A tryptophan lies at the center of this binding site, with the target's N-terminal loop beside it and a helix bearing acidic residues nearby. The target is a methylated-DNA-[protein]-cysteine S-methyltransferase DNA binding domain-containing protein from Actinomycetes, and the binder is a nanobody. All structures and binding effects are computed predictions, not experimental measurements.

Target sequence: MVDPEPDEYSQDVLDLVERIPSGRVMSYGDIAEYLERGGPRQVGAVMAGWGGAVPWWRVVRADGRPPSCHEARALSHYASEATPMRPRSDRVDMRRARWEGPQGL

Starting nanobody, numbered sequentially rather than by an antibody scheme: EVQLLESGGGEVQPGGSLRLSCAASGFSSRLGLMSWYRQAPGKQREWVSTILNSEPERYAESVKGRFTISRDNAKNTLYLQMSSLRAEDTAVYYCAKFNLATVRRRSASHSWGQGTLVTVKP

Here is the predicted structure of the unmutated complex.
Amino acid sequence: MVDPEPDEYSQDVLDLVERIPSGRVMSYGDIAEYLERGGPRQVGAVMAGWGGAVPWWRVVRADGRPPSCHEARALSHYASEATPMRPRSDRVDMRRARWEGPQGL
Amino acid sequence: EVQLLESGGGEVQPGGSLRLSCAASGFSSRLGLMSWYRQAPGKQREWVSTILNSEPERYAESVKGRFTISRDNAKNTLYLQMSSLRAEDTAVYYCAKFNLATVRRRSASHSWGQGTLVTVKP
Repeated sequence: MVDPEPDEYSQDVLDLVERIPSGRVMSYGDIAEYLERGGPRQVGAVMAGWGGAVPWWRVVRADGRPPSCHEARALSHYASEATPMRPRSDRVDMRRARWEGPQGL
Repeated sequence: EVQLLESGGGEVQPGGSLRLSCAASGFSSRLGLMSWYRQAPGKQREWVSTILNSEPERYAESVKGRFTISRDNAKNTLYLQMSSLRAEDTAVYYCAKFNLATVRRRSASHSWGQGTLVTVKP
């Protein structure tokens, strides 16, 4: 019923999120594409269940919106990390902040 | 290496309370997934509770409503508040840190403490 630890897929998602550099982000879809498994909803489920163990604020919606729960905490992190933001907006500037994943795959 | 040291075990009467502590030290200071496990004599180790840096906390069904896991990140300390203790809760309680598998290293592992004995008198 309740899992004591994340399964292999969840661990792969969390490992990738942990590697996102300060000041950079990935969307849920970006993560799914990088892993070549699952989709944005499955990544979202992993983040809902286990995201507290990693820099969860660096995972955003495709349009740059912060995670829906803890939005204020996410915005505080973006400010401290100098994450590029869209002008006069709470949205991350995906053109400048999007991270392509670890080099060499 | 991460070192984990449990304390707070002892003898209690049924219905009693105890608070277990787990002090974490070592080079790995990154917060993450911390858990309590327990092992009664002659039985396999079983999961009790897990906490992340932020919610949610998770509990085995057998302890839900009676045990509360918490952490103090400034002190690198994990706690387990146990109440309404029963004879079935008698066990050695272990603190554990889950070490996440990585893309390069596909091996998850746990770091374990030495354990602290909780005895609930019949």

Initially, binder L33, L52 and R58 surround that tryptophan, target W50. Binder W47 and T50 meet the N-terminal loop, while CDR3 extends from target E5 and P6 to the helix at Q11, L14 and D15. Each trial modifies the baseline, the best design so far, and is compared with it.

Trial 1 substitutes R to S at position 30, L to I at position 52 and R to K at position 58. The variant shows reduced predicted binding and is set aside. In the baseline, binder R30 grazes target E18, L52 rests on target W50, G52 and A53, and R58 lies against target V2 and W50 while hydrogen bonding to the backbone of D3 and G49. The variant cannot be placed reliably, so its contacts are unknown, and no single substitution can be blamed.

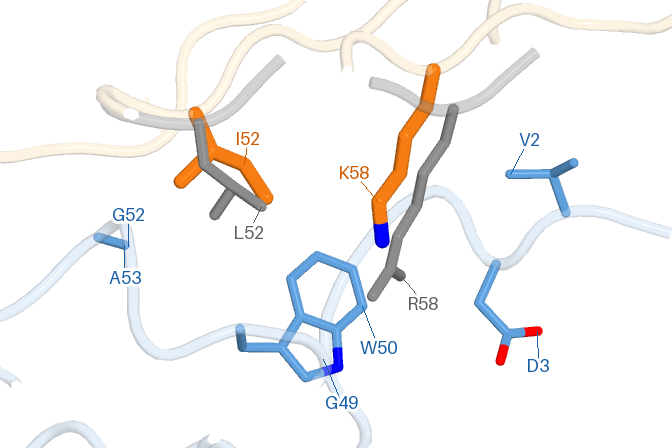
L to I at position 52 and R to K at position 58, with old side chains gray, new ones orange and target residues, including D3, G49 and W50, blue. Dashes in these pictures mark polar contacts in a single prediction; the text follows the consensus of the predictions, so the two can differ.

Trial 2 substitutes L to I at position 33, A to G at position 101 and H to Y at position 110. Predicted affinity climbs sharply, and this variant becomes the baseline. Binder I33 keeps leucine's contacts with target P6 and W50 and adds A53. The backbone hydrogen bond from position 101 moves from target Q11 to D15, and binder L100 leaves Q11. Where histidine only brushed target E5, the longer tyrosine lies against it and forms a hydrogen bond. Any of these substitutions may contribute to the gain.

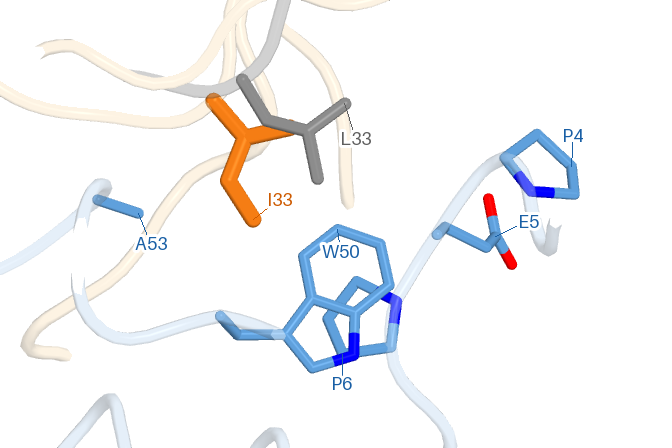
L to I at position 33, with target P6, W50 and A53.

Trial 3 substitutes S to Y at position 54. Modelled engagement with the target likely fades substantially, and serine stays. The serine sits at the fringe of target G52, W56 and R73, whereas the tyrosine variant has no dependable placement. A large ring may be hard to accommodate there.

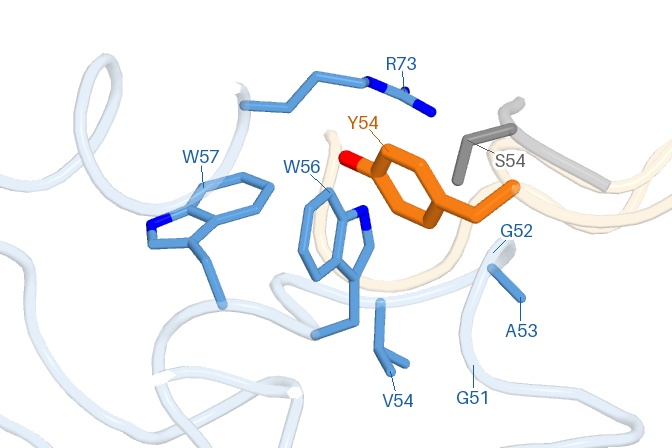
S to Y at position 54, overlaid on the earlier pose, with target G52, W56 and R73.

Trial 4 substitutes R to K at position 58. The variant shows reduced predicted binding and is dropped. Lysine retains the contact with target W50 and the hydrogen bond to the G49 backbone but loses V2 and D3, although binder N53 gains a bond to the backbone of target A53. Arginine's longer, branched end appears better able to bridge the two target segments.

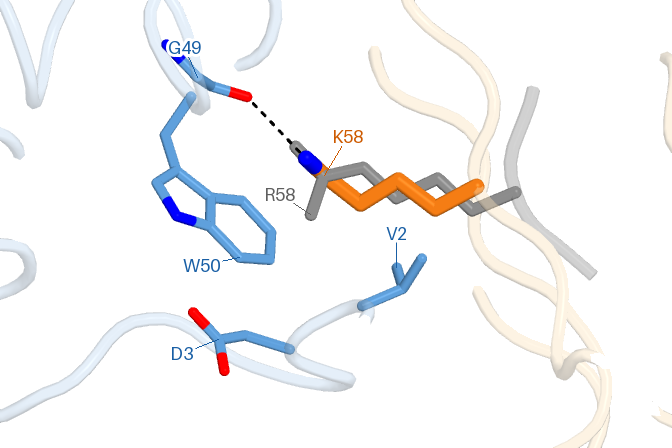
R to K at position 58, with target V2, D3, G49 and W50.

Trial 5 substitutes L to K at position 100. Computed affinity slips, so leucine remains. Leucine contacts target L14, while lysine runs along Q11, L14 and D15 and forms a salt bridge with E18. Binder G101 switches its backbone bond from target D15 to Q11, and binder T102 meets D15. The added contacts do not explain the loss, though removing water from around a charge may cost more than the salt bridge returns.

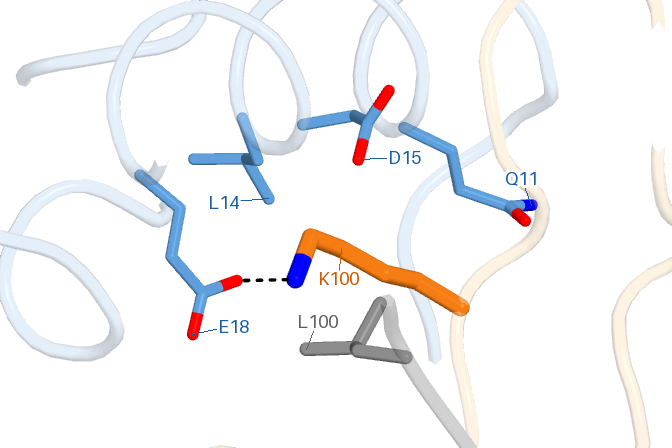
L to K at position 100, the old binder overlaid on the new pose, with target Q11, L14, D15 and E18.

Trial 6 substitutes I to Y at position 33. Predicted engagement likely falls steeply, and isoleucine is retained. Isoleucine fits among the nonpolar target residues P6, W50 and A53. No reliable complex emerges with tyrosine, which is plausibly too large or too polar for that space.

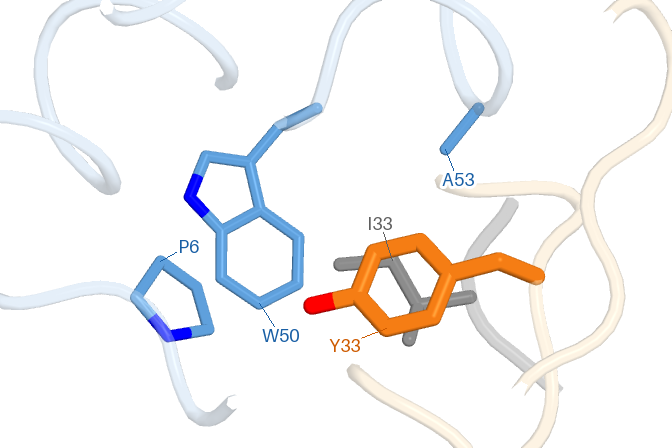
I to Y at position 33, with target P6, W50 and A53.

Trial 7 substitutes R to F at position 58. The variant shows greatly reduced predicted binding and is discarded. Its position on the target is uncertain, but a phenyl ring cannot donate the hydrogen bonds that arginine makes to the backbone of target D3 and G49. Nonpolar bulk near V2 and W50 seems insufficient.

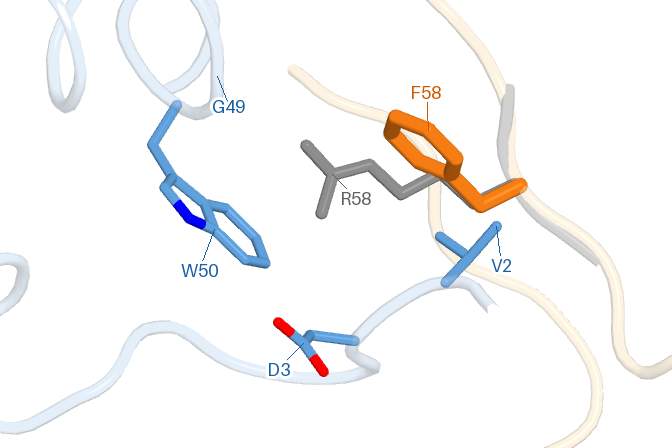
R to F at position 58, overlaid on the earlier pose, with target V2, D3, G49 and W50.

Trial 8 substitutes Y to E at position 110. Expected affinity slips, leaving the baseline unchanged. Tyrosine's packing and hydrogen bond with target E5 give way to a carboxylate close to that glutamate. Both the lost contact and the repulsion probably matter, and a new bond from binder N53 to the target A53 backbone does not compensate.

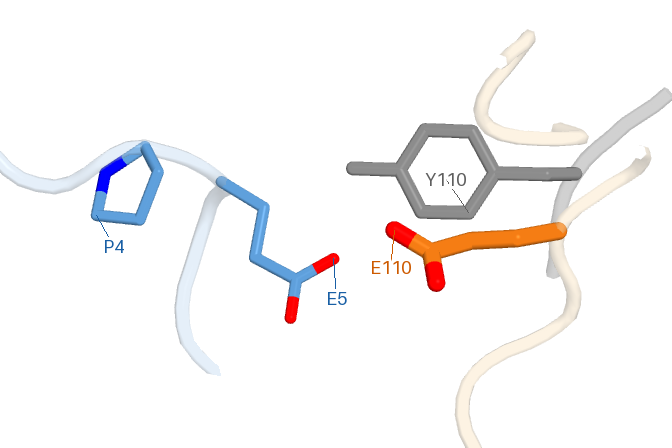
Y to E at position 110, with target P4 and E5.

Trial 9 substitutes G to L at position 32 and S to K at position 109. Modelled engagement likely intensifies, and both are carried forward. Glycine scarcely reached target A53, whereas leucine rests against E18. Serine had no stable partner, whereas lysine lies along target E5 and forms a salt bridge with it. Elsewhere, binder N53 and L100 gain packing against target A53 and Q11, respectively, and binder S54 gains a bond to the target G52 backbone, while binder G101 loses its bond to target D15. This trial does not separate the two substitutions.

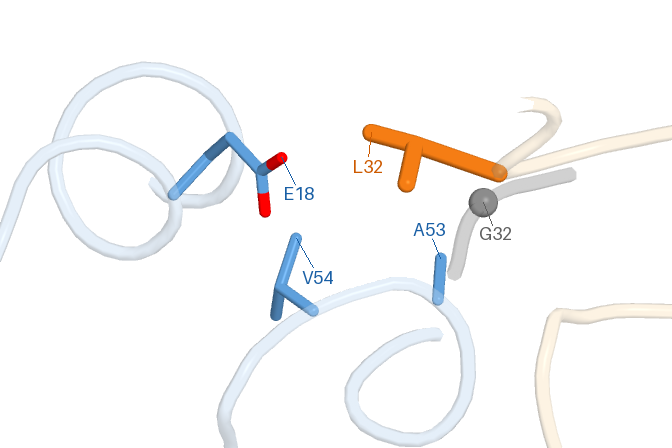
G to L at position 32, with target E18, A53 and V54.

Trial 10 substitutes N to G at position 53 and S to Y at position 54. The variant shows much weaker predicted binding, and neither is kept. Glycine gives up asparagine's main-chain bond with target G52 and its packing against A53. Tyrosine reaches target A53, V54 and W57 and keeps its own main-chain bond with G52, but the bond from the serine hydroxyl disappears. Close polar pairing may be worth more here than added surface.

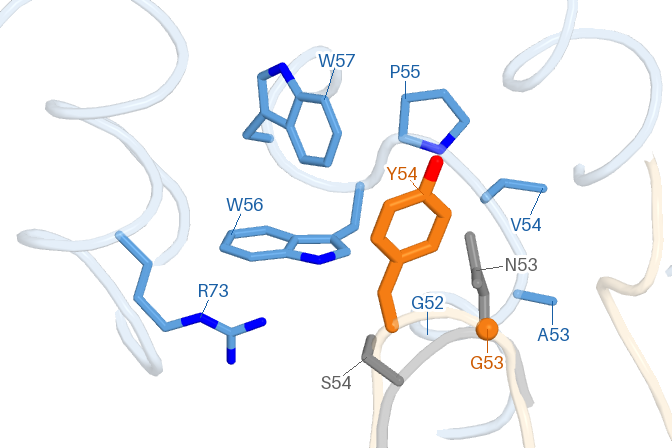
N to G at position 53 and S to Y at position 54, with target G52, A53, V54 and W57.

Trial 11 substitutes A to G at position 108. Predicted affinity climbs, and the variant becomes the baseline. Neither residue makes lasting contact with the target, so local contacts do not explain the gain. Binder N53 adds a hydrogen bond to the target A53 backbone. Glycine's flexibility might also help the neighboring binder K109 and Y110 settle against target E5.

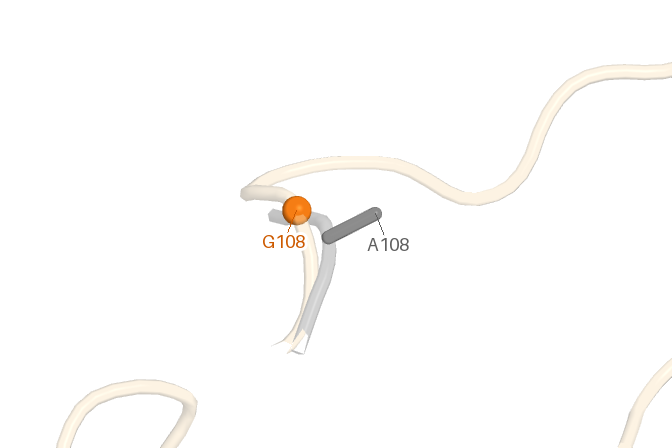
A to G at position 108, with no target residue near enough to be drawn.

Trial 12 substitutes R to K at position 58 and Y to D at position 110. Computed engagement likely fades markedly, and the baseline stands. Lysine keeps target V2, W50 and G49 but loses the bond to D3, and binder T50 loses its bond to the target P4 backbone. Aspartate replaces tyrosine's hydrogen bond to target E5 with a nearby like charge, echoing trial 8, although its share of the loss is not isolated.

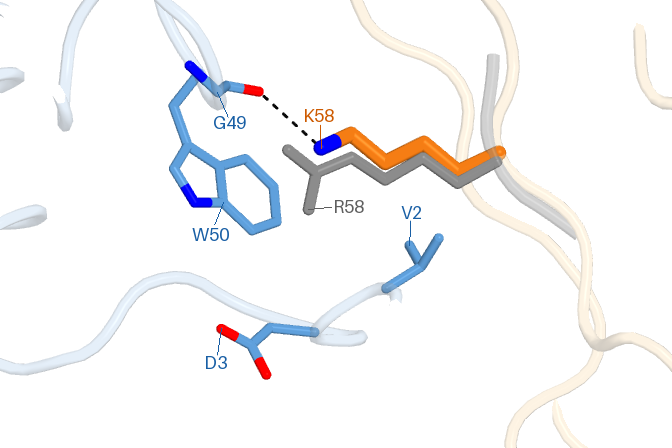
R to K at position 58, with target V2, D3, G49 and W50.

Trial 13 substitutes R to S at position 30 and R to Y at position 58. The variant shows strongly reduced predicted binding and is not retained. In this baseline, binder R30 forms a salt bridge with target E18, which serine cannot replace. Tyrosine still bonds to the target G49 backbone but trades V2, D3 and W50 for M1. Binder W47 and T50 also lose target V2 and P4, respectively, suggesting a looser hold on the N-terminal loop.

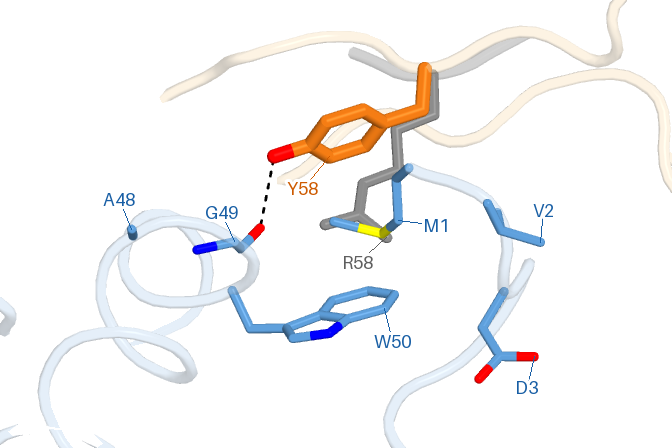
R to Y at position 58, with target M1, V2, D3, G49 and W50.

Trial 14 substitutes R to Y at position 58, F to Y at position 98 and Y to N at position 110. Expected affinity drops sharply, and none is adopted. The binder shifts, with Y58 again meeting target M1 and G49 while leaving V2, D3 and W50. Binder Y98 keeps target E5 and P6 and turns packing against Q11 into a hydrogen bond, while the shorter N110 hardly reaches E5. These accompanying changes obscure the effect of the hydroxyl at position 98.

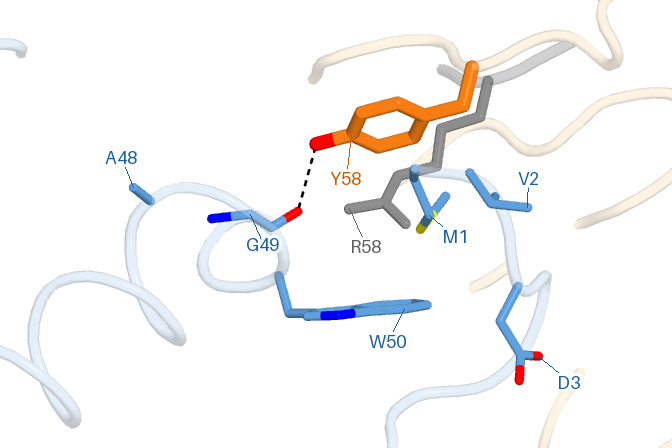
R to Y at position 58, with target M1, V2, D3, G49 and W50.

Trial 15 substitutes R to K at position 58, alone on the current baseline. Predicted engagement likely remains steady, and arginine stays. Lysine loses the bond to target D3 but, unlike in trial 4, keeps V2 along with W50 and G49. Binder T50 loses its bond to target P4, while binder E55 gains a salt bridge with target R73. The retained packing and new charge pair may offset the losses, so tolerance of lysine seems to depend on the surrounding design.

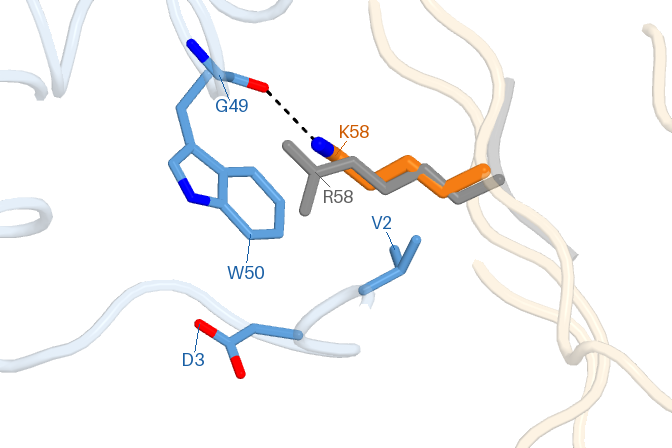
R to K at position 58, with target V2, D3, G49 and W50.

Trial 16 substitutes S to Y at position 54. The variant shows far weaker predicted binding and is set aside. Tyrosine spreads across target G52 through W57 and bonds through its backbone to R73, but serine's side-chain bond to G52 is lost. The binder moves, breaking the hydrogen bonds from its T50, N53 and R58 to target P4, A53 and D3, respectively. Making room for the ring appears to disturb the wider interface.

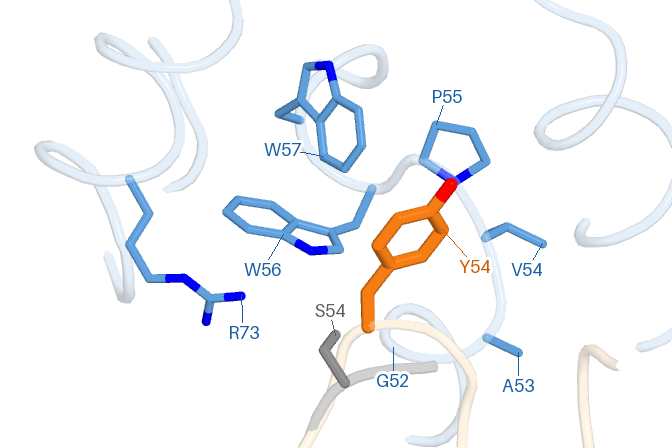
S to Y at position 54, with target G52 through W57 and R73.

Trial 17 substitutes L to R at position 32, I to M at position 33 and R to Y at position 58. Computed affinity falls steeply, and the baseline is unchanged. The replaced residues contact target E18, the surface around W50 and the N-terminal loop. Without a trustworthy model of the new complex the cause is unresolved, although every aromatic tried at position 58 accompanies a large loss.

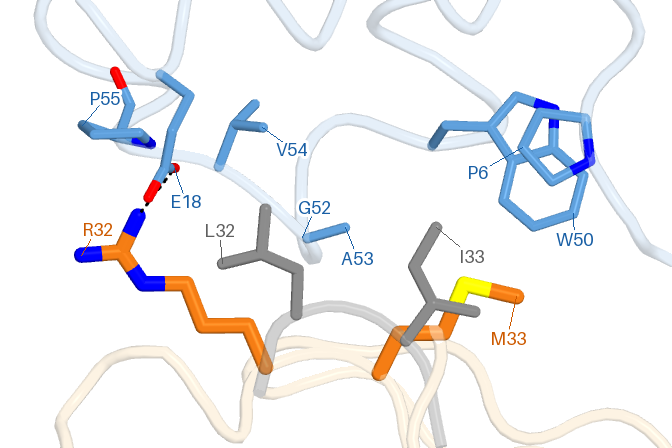
L to R at position 32 and I to M at position 33, with target P6, E18, W50 and A53.

Trial 18 substitutes K to A at position 109. Modelled engagement likely fades considerably, so lysine is kept. Alanine loses both the packing and the salt bridge with target E5, and a restored bond from binder G101 to target D15 does not make up the difference. This isolated substitution supports an important role for a long, positive side chain beside E5.

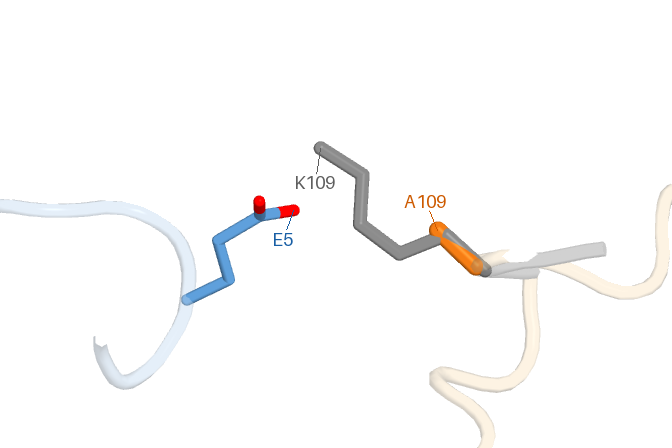
K to A at position 109, with target E5.

Trial 19 substitutes R to N at position 104. The variant shows reduced predicted binding and is dropped. Arginine has no persistent target contact, while asparagine hydrogen bonds to target Q11. However, binder L100 leaves target L14 and D15, and binder N53 loses its bond to target A53. The new bond may come at the expense of packing against the helix.

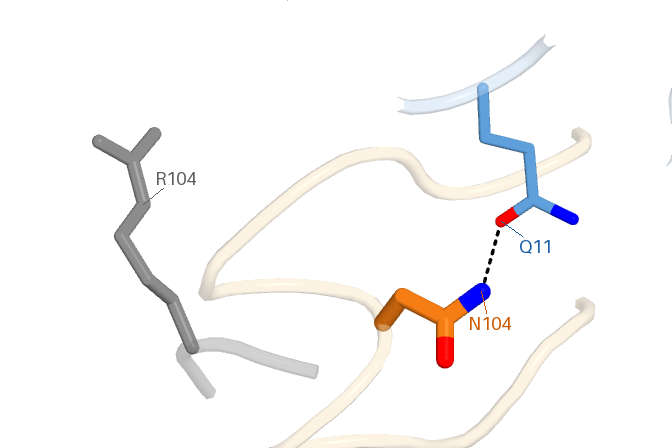
R to N at position 104, the old binder overlaid on the new pose, with target Q11.

The best design overall is the baseline from trial 11, which carries the new residues L32, I33, G101, G108, K109 and Y110. It is predicted to bind far better than the starting nanobody, and its interface is modelled with confidence.

Final sequence: EVQLLESGGGEVQPGGSLRLSCAASGFSSRLLIMSWYRQAPGKQREWVSTILNSEPERYAESVKGRFTISRDNAKNTLYLQMSSLRAEDTAVYYCAKFNLGTVRRRSGKYSWGQGTLVTVKP

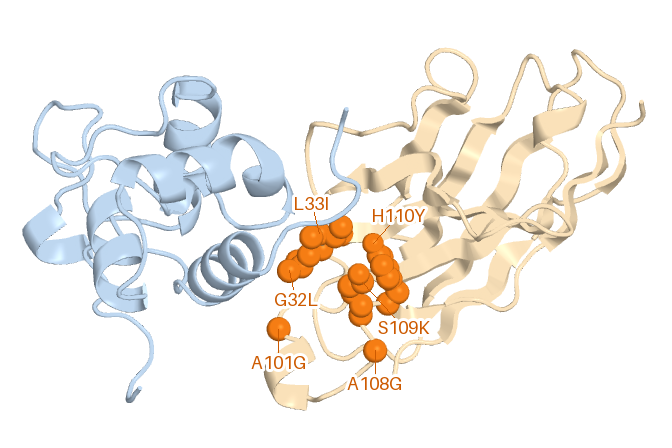
The final complex, with the target pale blue, the binder pale orange and side chains that differ from the start as orange spheres.

The predictions favor a binder that covers target W50 while holding the N-terminal loop. Aliphatic binder residues I33 and L52 suit the surface around W50 and A53. Arginine at position 58 links the backbone of target D3 and G49, with lysine matching it in only one background. Binder N53 and a small, polar S54 pair with the target backbone at G52 and A53. Beside target E5, the favored combination is a positive K109 and an aromatic, hydrogen-bonding Y110, preceded by glycine at position 108. Along the helix, leucine is preferred to lysine at position 100, and binder R30 and L32 meet target E18. Binder W47, T50 and F98 complete the hold on the loop, though they, like R30, L32, L52 and N53, are not tested individually.

The predictions disfavor aromatic rings at binder positions 33, 54 and 58, acidic residues at 110 and removal of the lysine at 109. They also caution against accepting a new contact that displaces existing packing or hydrogen bonds to the target backbone.